The target is an acetyltransferase from Shewanella.

Target sequence: MDISVVESFETTGLASSQDVRDALSSLLIDSVDSGASVGFVTPFSHADAMAYWDGVEADINSGMRKLILACDGDEILGCVQLSTTDKRNGLHRGEVEKLMVRTSARGKGIAKKLMLKLEGLALELDRTLIVLDTRKGDVASTLYINLGYSFAGEIPNFALSSSGEYEATVLFYKEL

Starting minibinder sequence: MTELEKDFFAELEEYEELFESTLKKIEESKGDPEAFKFYTEALPVLVKSFEEYLAEYEKKLAEEEAAQ

Predicted structure:
Amino acid sequence: MDISVVESFETTGLASSQDVRDALSSLLIDSVDSGASVGFVTPFSHADAMAYWDGVEADINSGMRKLILACDGDEILGCVQLSTTDKRNGLHRGEVEKLMVRTSARGKGIAKKLMLKLEGLALELDRTLIVLDTRKGDVASTLYINLGYSFAGEIPNFALSSSGEYEATVLFYKEL
Amino acid sequence: MTELEKDFFAELEEYEELFESTLKKIEESKGDPEAFKFYTEALPVLVKSFEEYLAEYEKKLAEEEAAQ
């Protein structure tokens, strides 16, 4: 299993950029269908996932986002994104987004490896304050606690769940 | 050990680390009521996660026995 930073969808080591988008879309659909709080609700189509990744590709090309993949050969097992701003008062900050691990690959420490790679990349980019939020009550909080992130508060009614209820988000930060 | 058993013990070590770090944060946050409440409430979430993992492991064992 290999952890790598995506410089472009053409350079991921997969056969084509279309194959990358298809594999990433499969991962995102798996996450949404399993009930992960990644910003989407069911029903969630392949076309919806492709549109999302087109937007991510644009942000990578602009330099405002980094994508990190966990791969086993041609299979993408998980990913995480580091979002950054070019505003002069925020050049020290990065945000973690869309940490996902394929349901069939959970329980193998992949999420932790992705986060450690992200933190190393953030340091290379001089982003020494990392922030994130996650759904209140999600087990992901215990991963972030284990990685040394600190609780900063919660915001009620932050996101709509698949059941139609609003759910709180929890804010974390870590100084690298 | 089988590959399934190796995975099981590796996962037990990961849960041990998660429990230890959560318990440490509960202790460290005793002077901060909001943080203490948050960390204390994270513990049952982790217990539930572990219970779900054990159920999945048991299912995989049964599938291996049925495939003999």

All structures and binding effects described here are computed, and none has been measured.

## Round 1: T22F and L46I

Suppose someone swapped T22F and L46I into the starting binder, our first baseline. Would that be an upgrade for binding?

Prediction: No, a downgrade.

On the binder's first helix, Phe22 packs against target Thr142 and Ile145, which Thr22 only grazes. On the second helix, however, Ile46 nearly loses the contact Leu46 makes with Thr142. Binder Lys25 also trades packing on Ile145 for contacts with target Gly148 and Ser150. The new ring apparently cannot offset the disturbed packing, and the baseline stays.

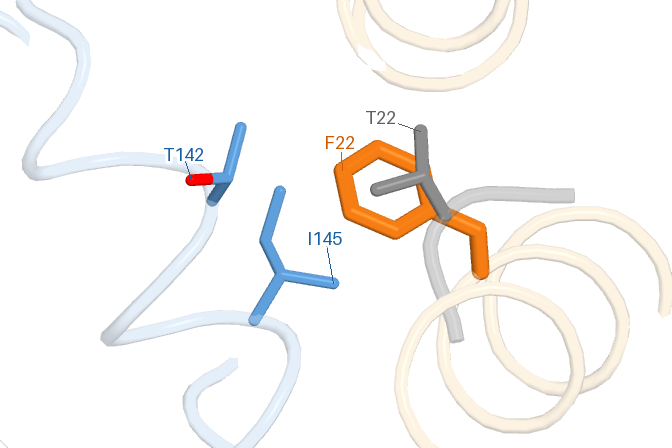
T22F beside target Thr142 and Ile145, with the old side chain gray, the new one orange and target residues blue. Dashes in these pictures mark polar contacts in a single prediction; some don't hold up in repeat predictions, and the text doesn't count them.

## Round 2: E17D and F38L

What is your verdict on E17D with F38L: tighter, looser or the same binding?

Prediction: Much looser.

In the baseline, binder Glu17 forms a salt bridge with target Lys112, while Phe38, on the second helix, rests against target Phe151, Val170 and Phe172. Aspartate shortens the charge's reach, and leucine offers less surface to that hydrophobic patch. The variant has no reliable bound structure, so either edit could be responsible.

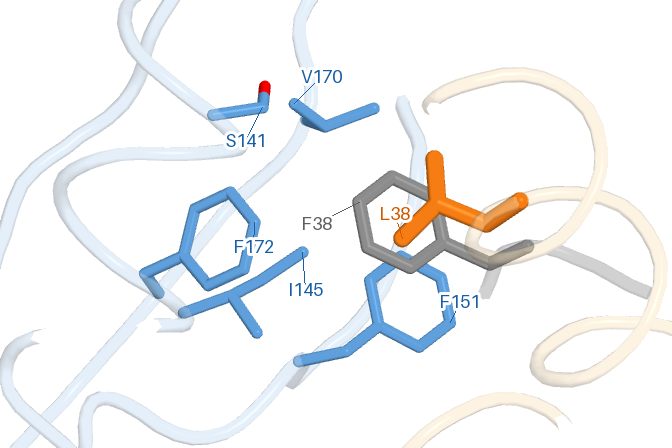
F38L with target Phe151, Val170 and Phe172.

## Round 3: E17N and S49L

Is the variant with E17N and S49L a stronger binder than the baseline?

Prediction: No, far weaker.

Neutral Asn17 gives up the salt bridge to target Lys112 and the backbone hydrogen bond with target Asn146, which it now only brushes. Leu49, on the second helix, contacts target Val139 just as serine does, gaining no new partner. The lost charge pair is a plausible cause, although neighboring contacts also rearrange.

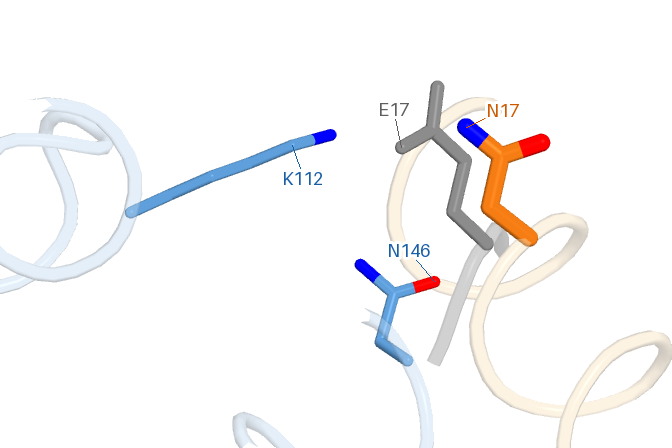
E17N near target Lys112 and Asn146.

## Round 4: Y39W and E41V

Can you tell whether Y39W with E41V damages the interface?

Prediction: Yes, binding likely suffers badly.

Binder Tyr39, on the second helix, does two jobs: it packs against target Ile145 and Phe151, and it hydrogen bonds to the Phe151 backbone. Glu41 merely skims target Lys136. Tryptophan is bulkier and lacks tyrosine's hydroxyl, so it may fit poorly, but the variant yields no dependable placement in which to check.

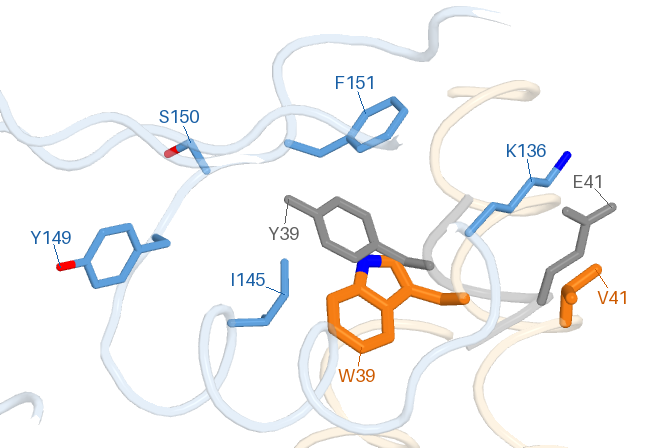
Y39W and E41V with target Lys136, Ile145 and Phe151.

## Round 5: E14R and Y39E

Do E14R and Y39E together harm binding to the target?

Prediction: They do, and severely.

Binder Glu39 retains a hydrogen bond to the target's Phe151 backbone but loses the ring's packing. Arg14, on the first helix, bonds to the backbone of target Asn146, yet brings positive charge close to target Lys112. The binder shifts, and its Glu11 replaces Glu17 as the partner of Lys112. Polar contacts seem unable to compensate for lost packing and added repulsion.

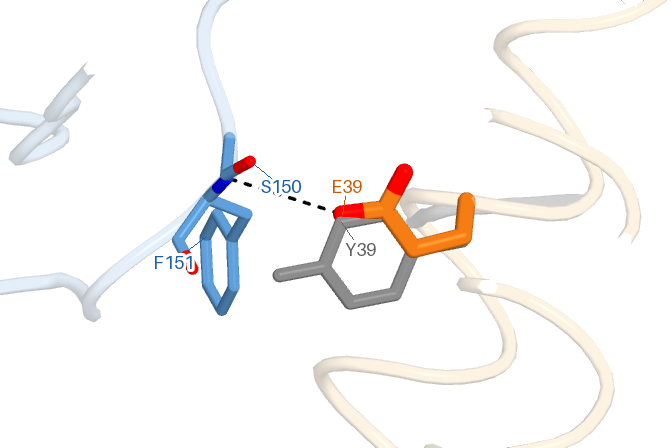
Y39E near target Ser150 and Phe151, with the old binder laid onto the new pose.

## Round 6: A35I and F38L

Are A35I and F38L tolerated without loss of affinity?

Prediction: No, a great deal of affinity is lost.

Binder Ala35 sits one helical turn from Phe38, at the edge of target Phe151. Enlarging one side chain while shrinking the other might preserve hydrophobic bulk, but no trustworthy complex emerges. F38L has now accompanied this result with two different partners, suggesting that the ring matters.

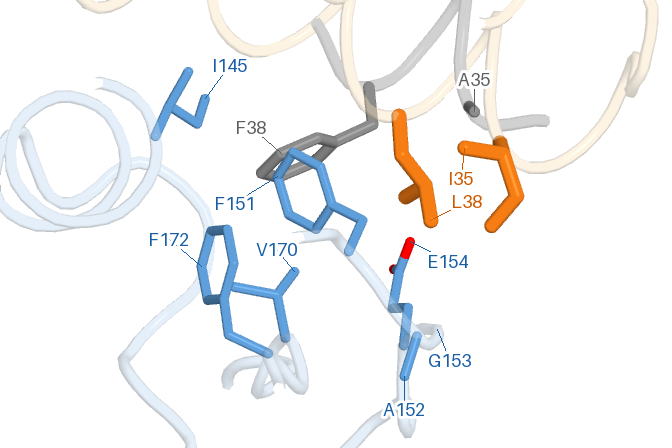
A35I and F38L with target Phe151, Val170 and Phe172.

## Round 7: T22W and F38M

Would swapping in T22W and F38M be an upgrade?

Prediction: No, a steep downgrade.

The binder's position on the target again becomes uncertain. Methionine is hydrophobic but flexible, and may not reproduce the broad face Phe38 presents to target Phe151 and Phe172. Trp22 could also crowd target Thr142 and Ile145, which the smaller threonine just reaches.

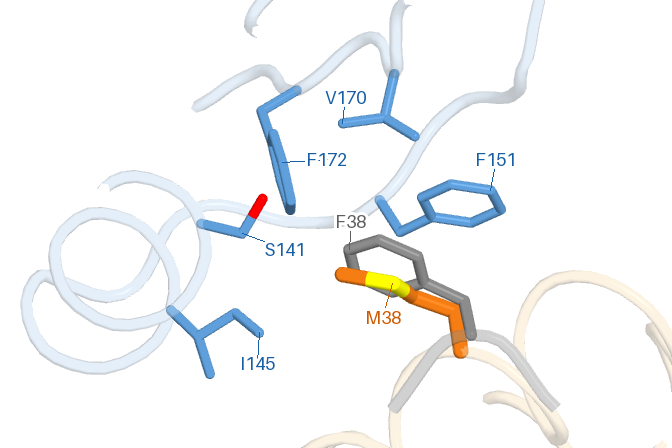
F38M with target Phe151, Val170 and Phe172.

## Round 8: F38K and V45T

Do F38K and V45T make binding tighter, looser or the same?

Prediction: Far looser.

Both edits put polar groups at packing positions on the second helix. Lys38 offers a charge to the target's hydrophobic patch, and Thr45 adds a hydroxyl where valine lies against target Gly137 and Val139. Burying such groups without partners is costly, a possible reason that no convincing binding arrangement appears.

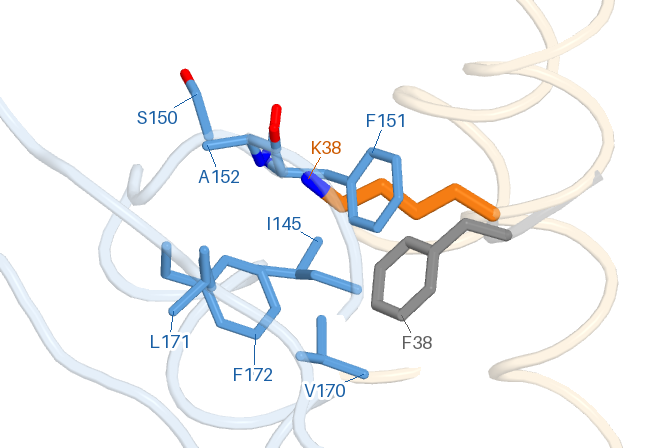
F38K near target Phe151, Val170 and Phe172, with the variant laid onto the earlier design's pose.

## Round 9: S21A and E34K

Does the variant with S21A and E34K bind more strongly than the baseline?

Prediction: No, it is about equivalent.

On the first helix, Ala21 loses serine's hydrogen bond to target Asn146 but still packs there and adds contact with target Ile145. On the second, Lys34 makes less contact with target Phe151 than glutamate does. Small gains and losses may cancel, and the serine hydroxyl looks dispensable. The starting design remains the baseline.

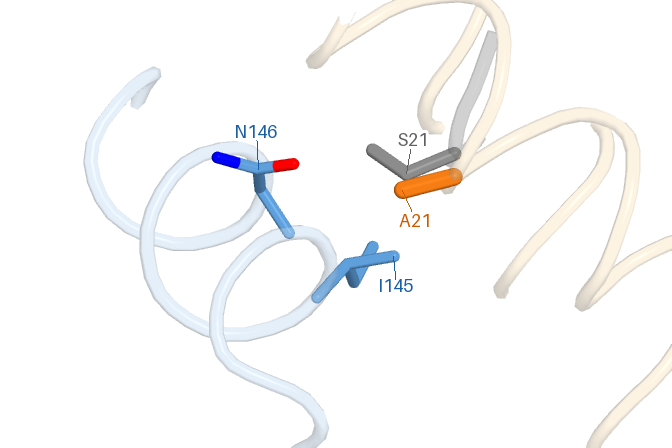
S21A beside target Ile145 and Asn146.

## Round 10: E11D and F38L

Would E11D with F38L damage the interface?

Prediction: Yes, binding likely suffers heavily.

Binder Glu11, on the first helix, lies against Gly107 in a target loop, and aspartate may fall short of it. The stronger suspect is F38L: like every variant lacking Phe38, this one cannot be placed on the target with confidence.

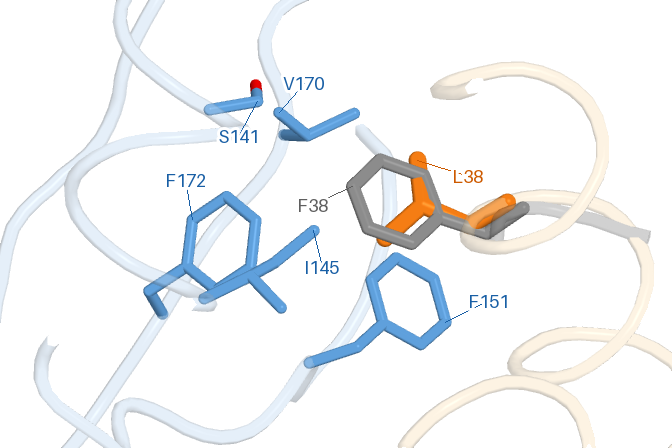
F38L facing target Phe151, Val170 and Phe172.

## Round 11: E11L and Y39S

Is binding harmed by E11L and Y39S?

Prediction: It is, and greatly.

Leu11 removes a charge near target Gly107. Ser39 keeps a hydroxyl but is probably too short to reach the target's Phe151 backbone, and has no ring to cover Ile145. Without a credible bound structure, this remains an inference from the baseline's contacts.

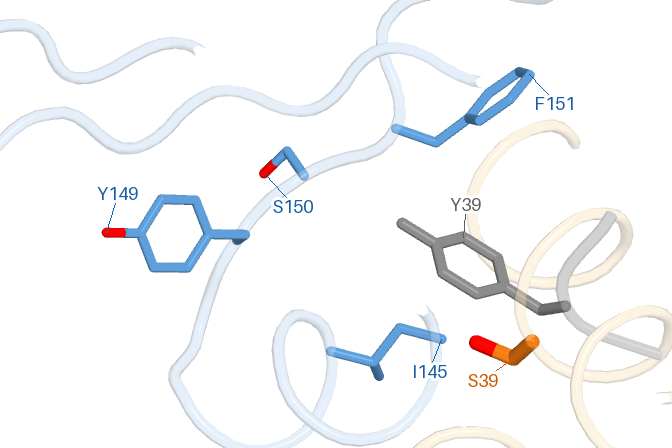
Y39S with target Ile145 and Phe151.

## Round 12: A10F and K25R

Can the binder take A10F and K25R without losing affinity?

Prediction: Yes, and affinity even improves.

Both edits lie on the first helix. Ala10 has no consistent target contact, whereas Phe10 settles against target Gly109, whose lack of a side chain leaves room for a ring. Arg25 keeps lysine's packing on target Ile145 and adds hydrogen bonds to the backbone of Gly148 and Tyr149, a good use of arginine's multiple donors. Either edit may contribute, and both enter the baseline.

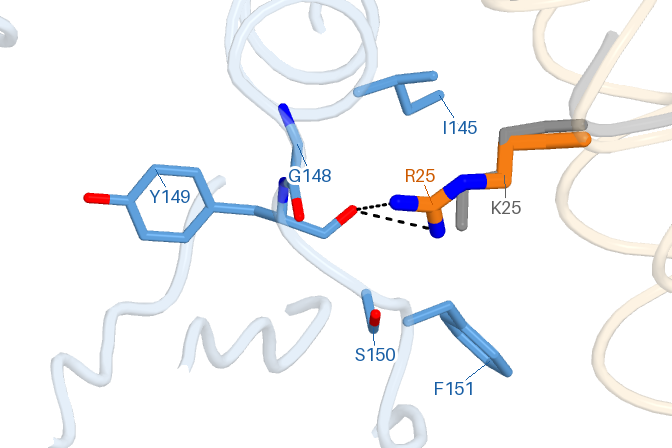
K25R with target Ile145, Gly148 and Tyr149.

## Round 13: E14D and S21D

Suppose the new baseline receives E14D and S21D. Is that an upgrade?

Prediction: No, a major downgrade.

Asp14 loses glutamate's faint contact with target Lys112. Asp21 preserves serine's contacts with target Asn146, but may pay for holding a charge in a packed site. Elsewhere, binder Phe10 leaves Gly109 and Arg25 leaves Ile145. Aspartate also favors helices poorly, so two of them could unsettle the first helix.

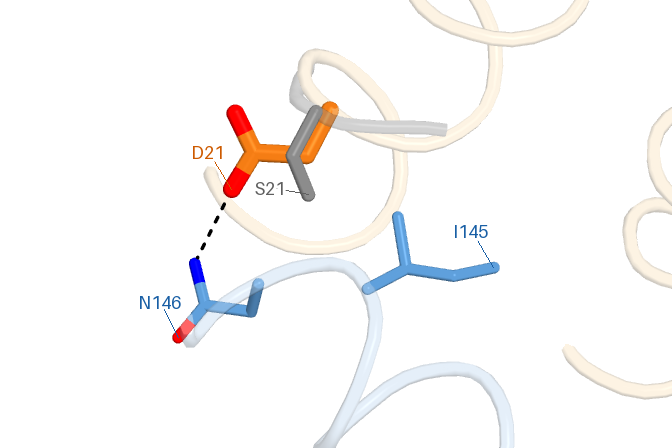
S21D beside target Ile145 and Asn146.

## Round 14: Y15S and E17M

What is the verdict on Y15S with E17M: tighter, looser or unchanged?

Prediction: Much looser.

Binder Met17 keeps the backbone hydrogen bond with target Asn146 but cannot form the salt bridge to Lys112, pointing again to the value of that charge pair. Neither Tyr15 nor Ser15 contacts the target consistently, though removing the ring could affect the binder's own fold.

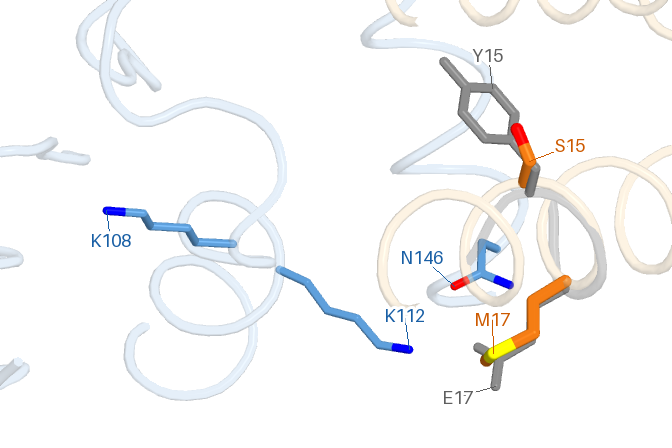
E17M and Y15S with target Lys108, Lys112 and Asn146.

## Round 15: E11R and S21A

Do E11R and S21A give a stronger binder than the baseline?

Prediction: Yes, stronger.

Arg11 packs against target Gly107, which Glu11 only brushes in this baseline. Ala21 again exchanges a hydrogen bond for packing on target Ile145, while binder Glu17 loses its backbone bond with Asn146. Closer packing seems to outweigh those bonds. S21A had a different partner and baseline in round 9, so the credit cannot be divided. Both edits carry forward.

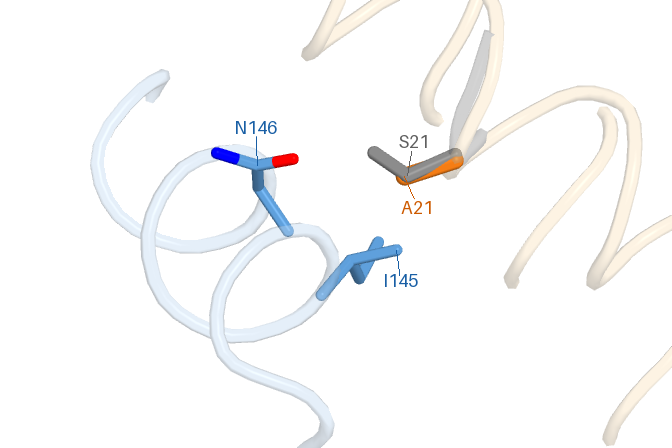
S21A against target Ile145 and Asn146.

## Round 16: E34L and V45A

Does the interface suffer from E34L and V45A?

Prediction: Yes, binding likely weakens.

Despite being hydrophobic, binder Leu34 makes less contact with target Phe151 than glutamate does. Ala45 still meets target Val139 but no longer reaches Gly137. Packing thins at two points on the second helix, a reasonable explanation for the decline, and neither edit is kept.

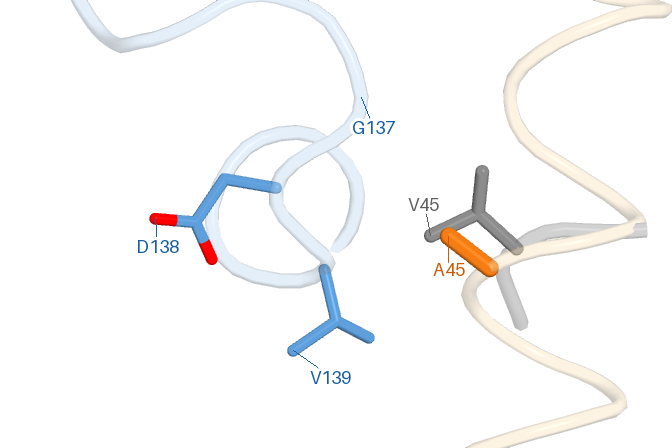
V45A near target Gly137 and Val139.

## Round 17: E34V and P44E

Do E34V and P44E damage binding?

Prediction: They don't; binding improves.

Binder Val34 maintains the packing on target Phe151 that lysine and leucine weaken. Position 44 has no lasting target contact before or after, so the contacts alone do not explain the gain. Valine may suit the aromatic neighbor better than a charge does, and removing proline may steady the second helix. Both edits are kept.

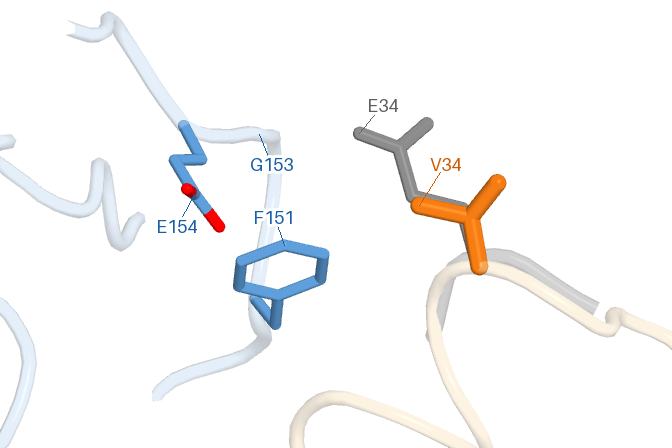
E34V with target Phe151, Gly153 and Glu154.

## What this target wants

The best design carries A10F, E11R, S21A, K25R, E34V and P44E, and is predicted to bind far better than the start, with a confidently modelled interface.

Final sequence: MTELEKDFFFRLEEYEELFEATLKRIEESKGDPVAFKFYTEALEVLVKSFEEYLAEYEKKLAEEEAAQ

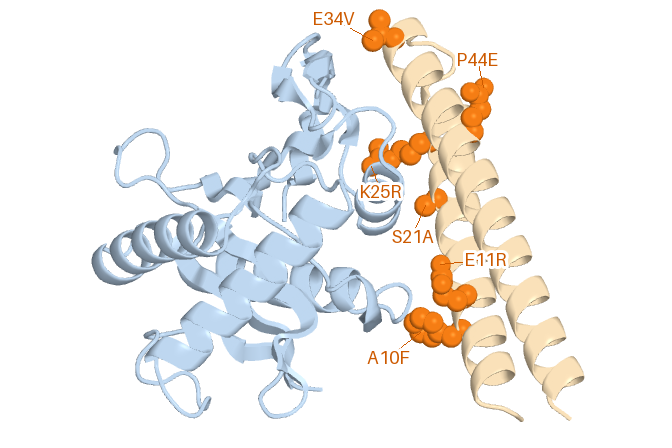
The final complex, with the target pale blue, the binder pale orange and side chains that differ from the start as orange spheres.

On the binder's second helix, the predictions favor Phe38 against target Phe151, Val170 and Phe172, and Tyr39 for both packing and a backbone hydrogen bond at Phe151. Val34 borders this patch, while Val45 and Leu46 cover target Val139 and Thr142.

On the first helix, they favor Glu17 opposite target Lys112, small Ala21 against Ile145 and Asn146, and Arg25 donating hydrogen bonds to the stretch from Gly148 to Ser150. Large side chains at 10 and 11 lie along the target's Gly107 to Gly109 loop. Binder Leu18, never edited, packs on Thr142 and Asn146.

The predictions argue against replacing Phe38 or Tyr39, shortening or neutralizing Glu17, adding large rings at 22, placing aspartate at 21 or shrinking Val45. Because every edit is tested in a pair, the firmest lessons are the recurring ones at binder positions 17, 38 and 39.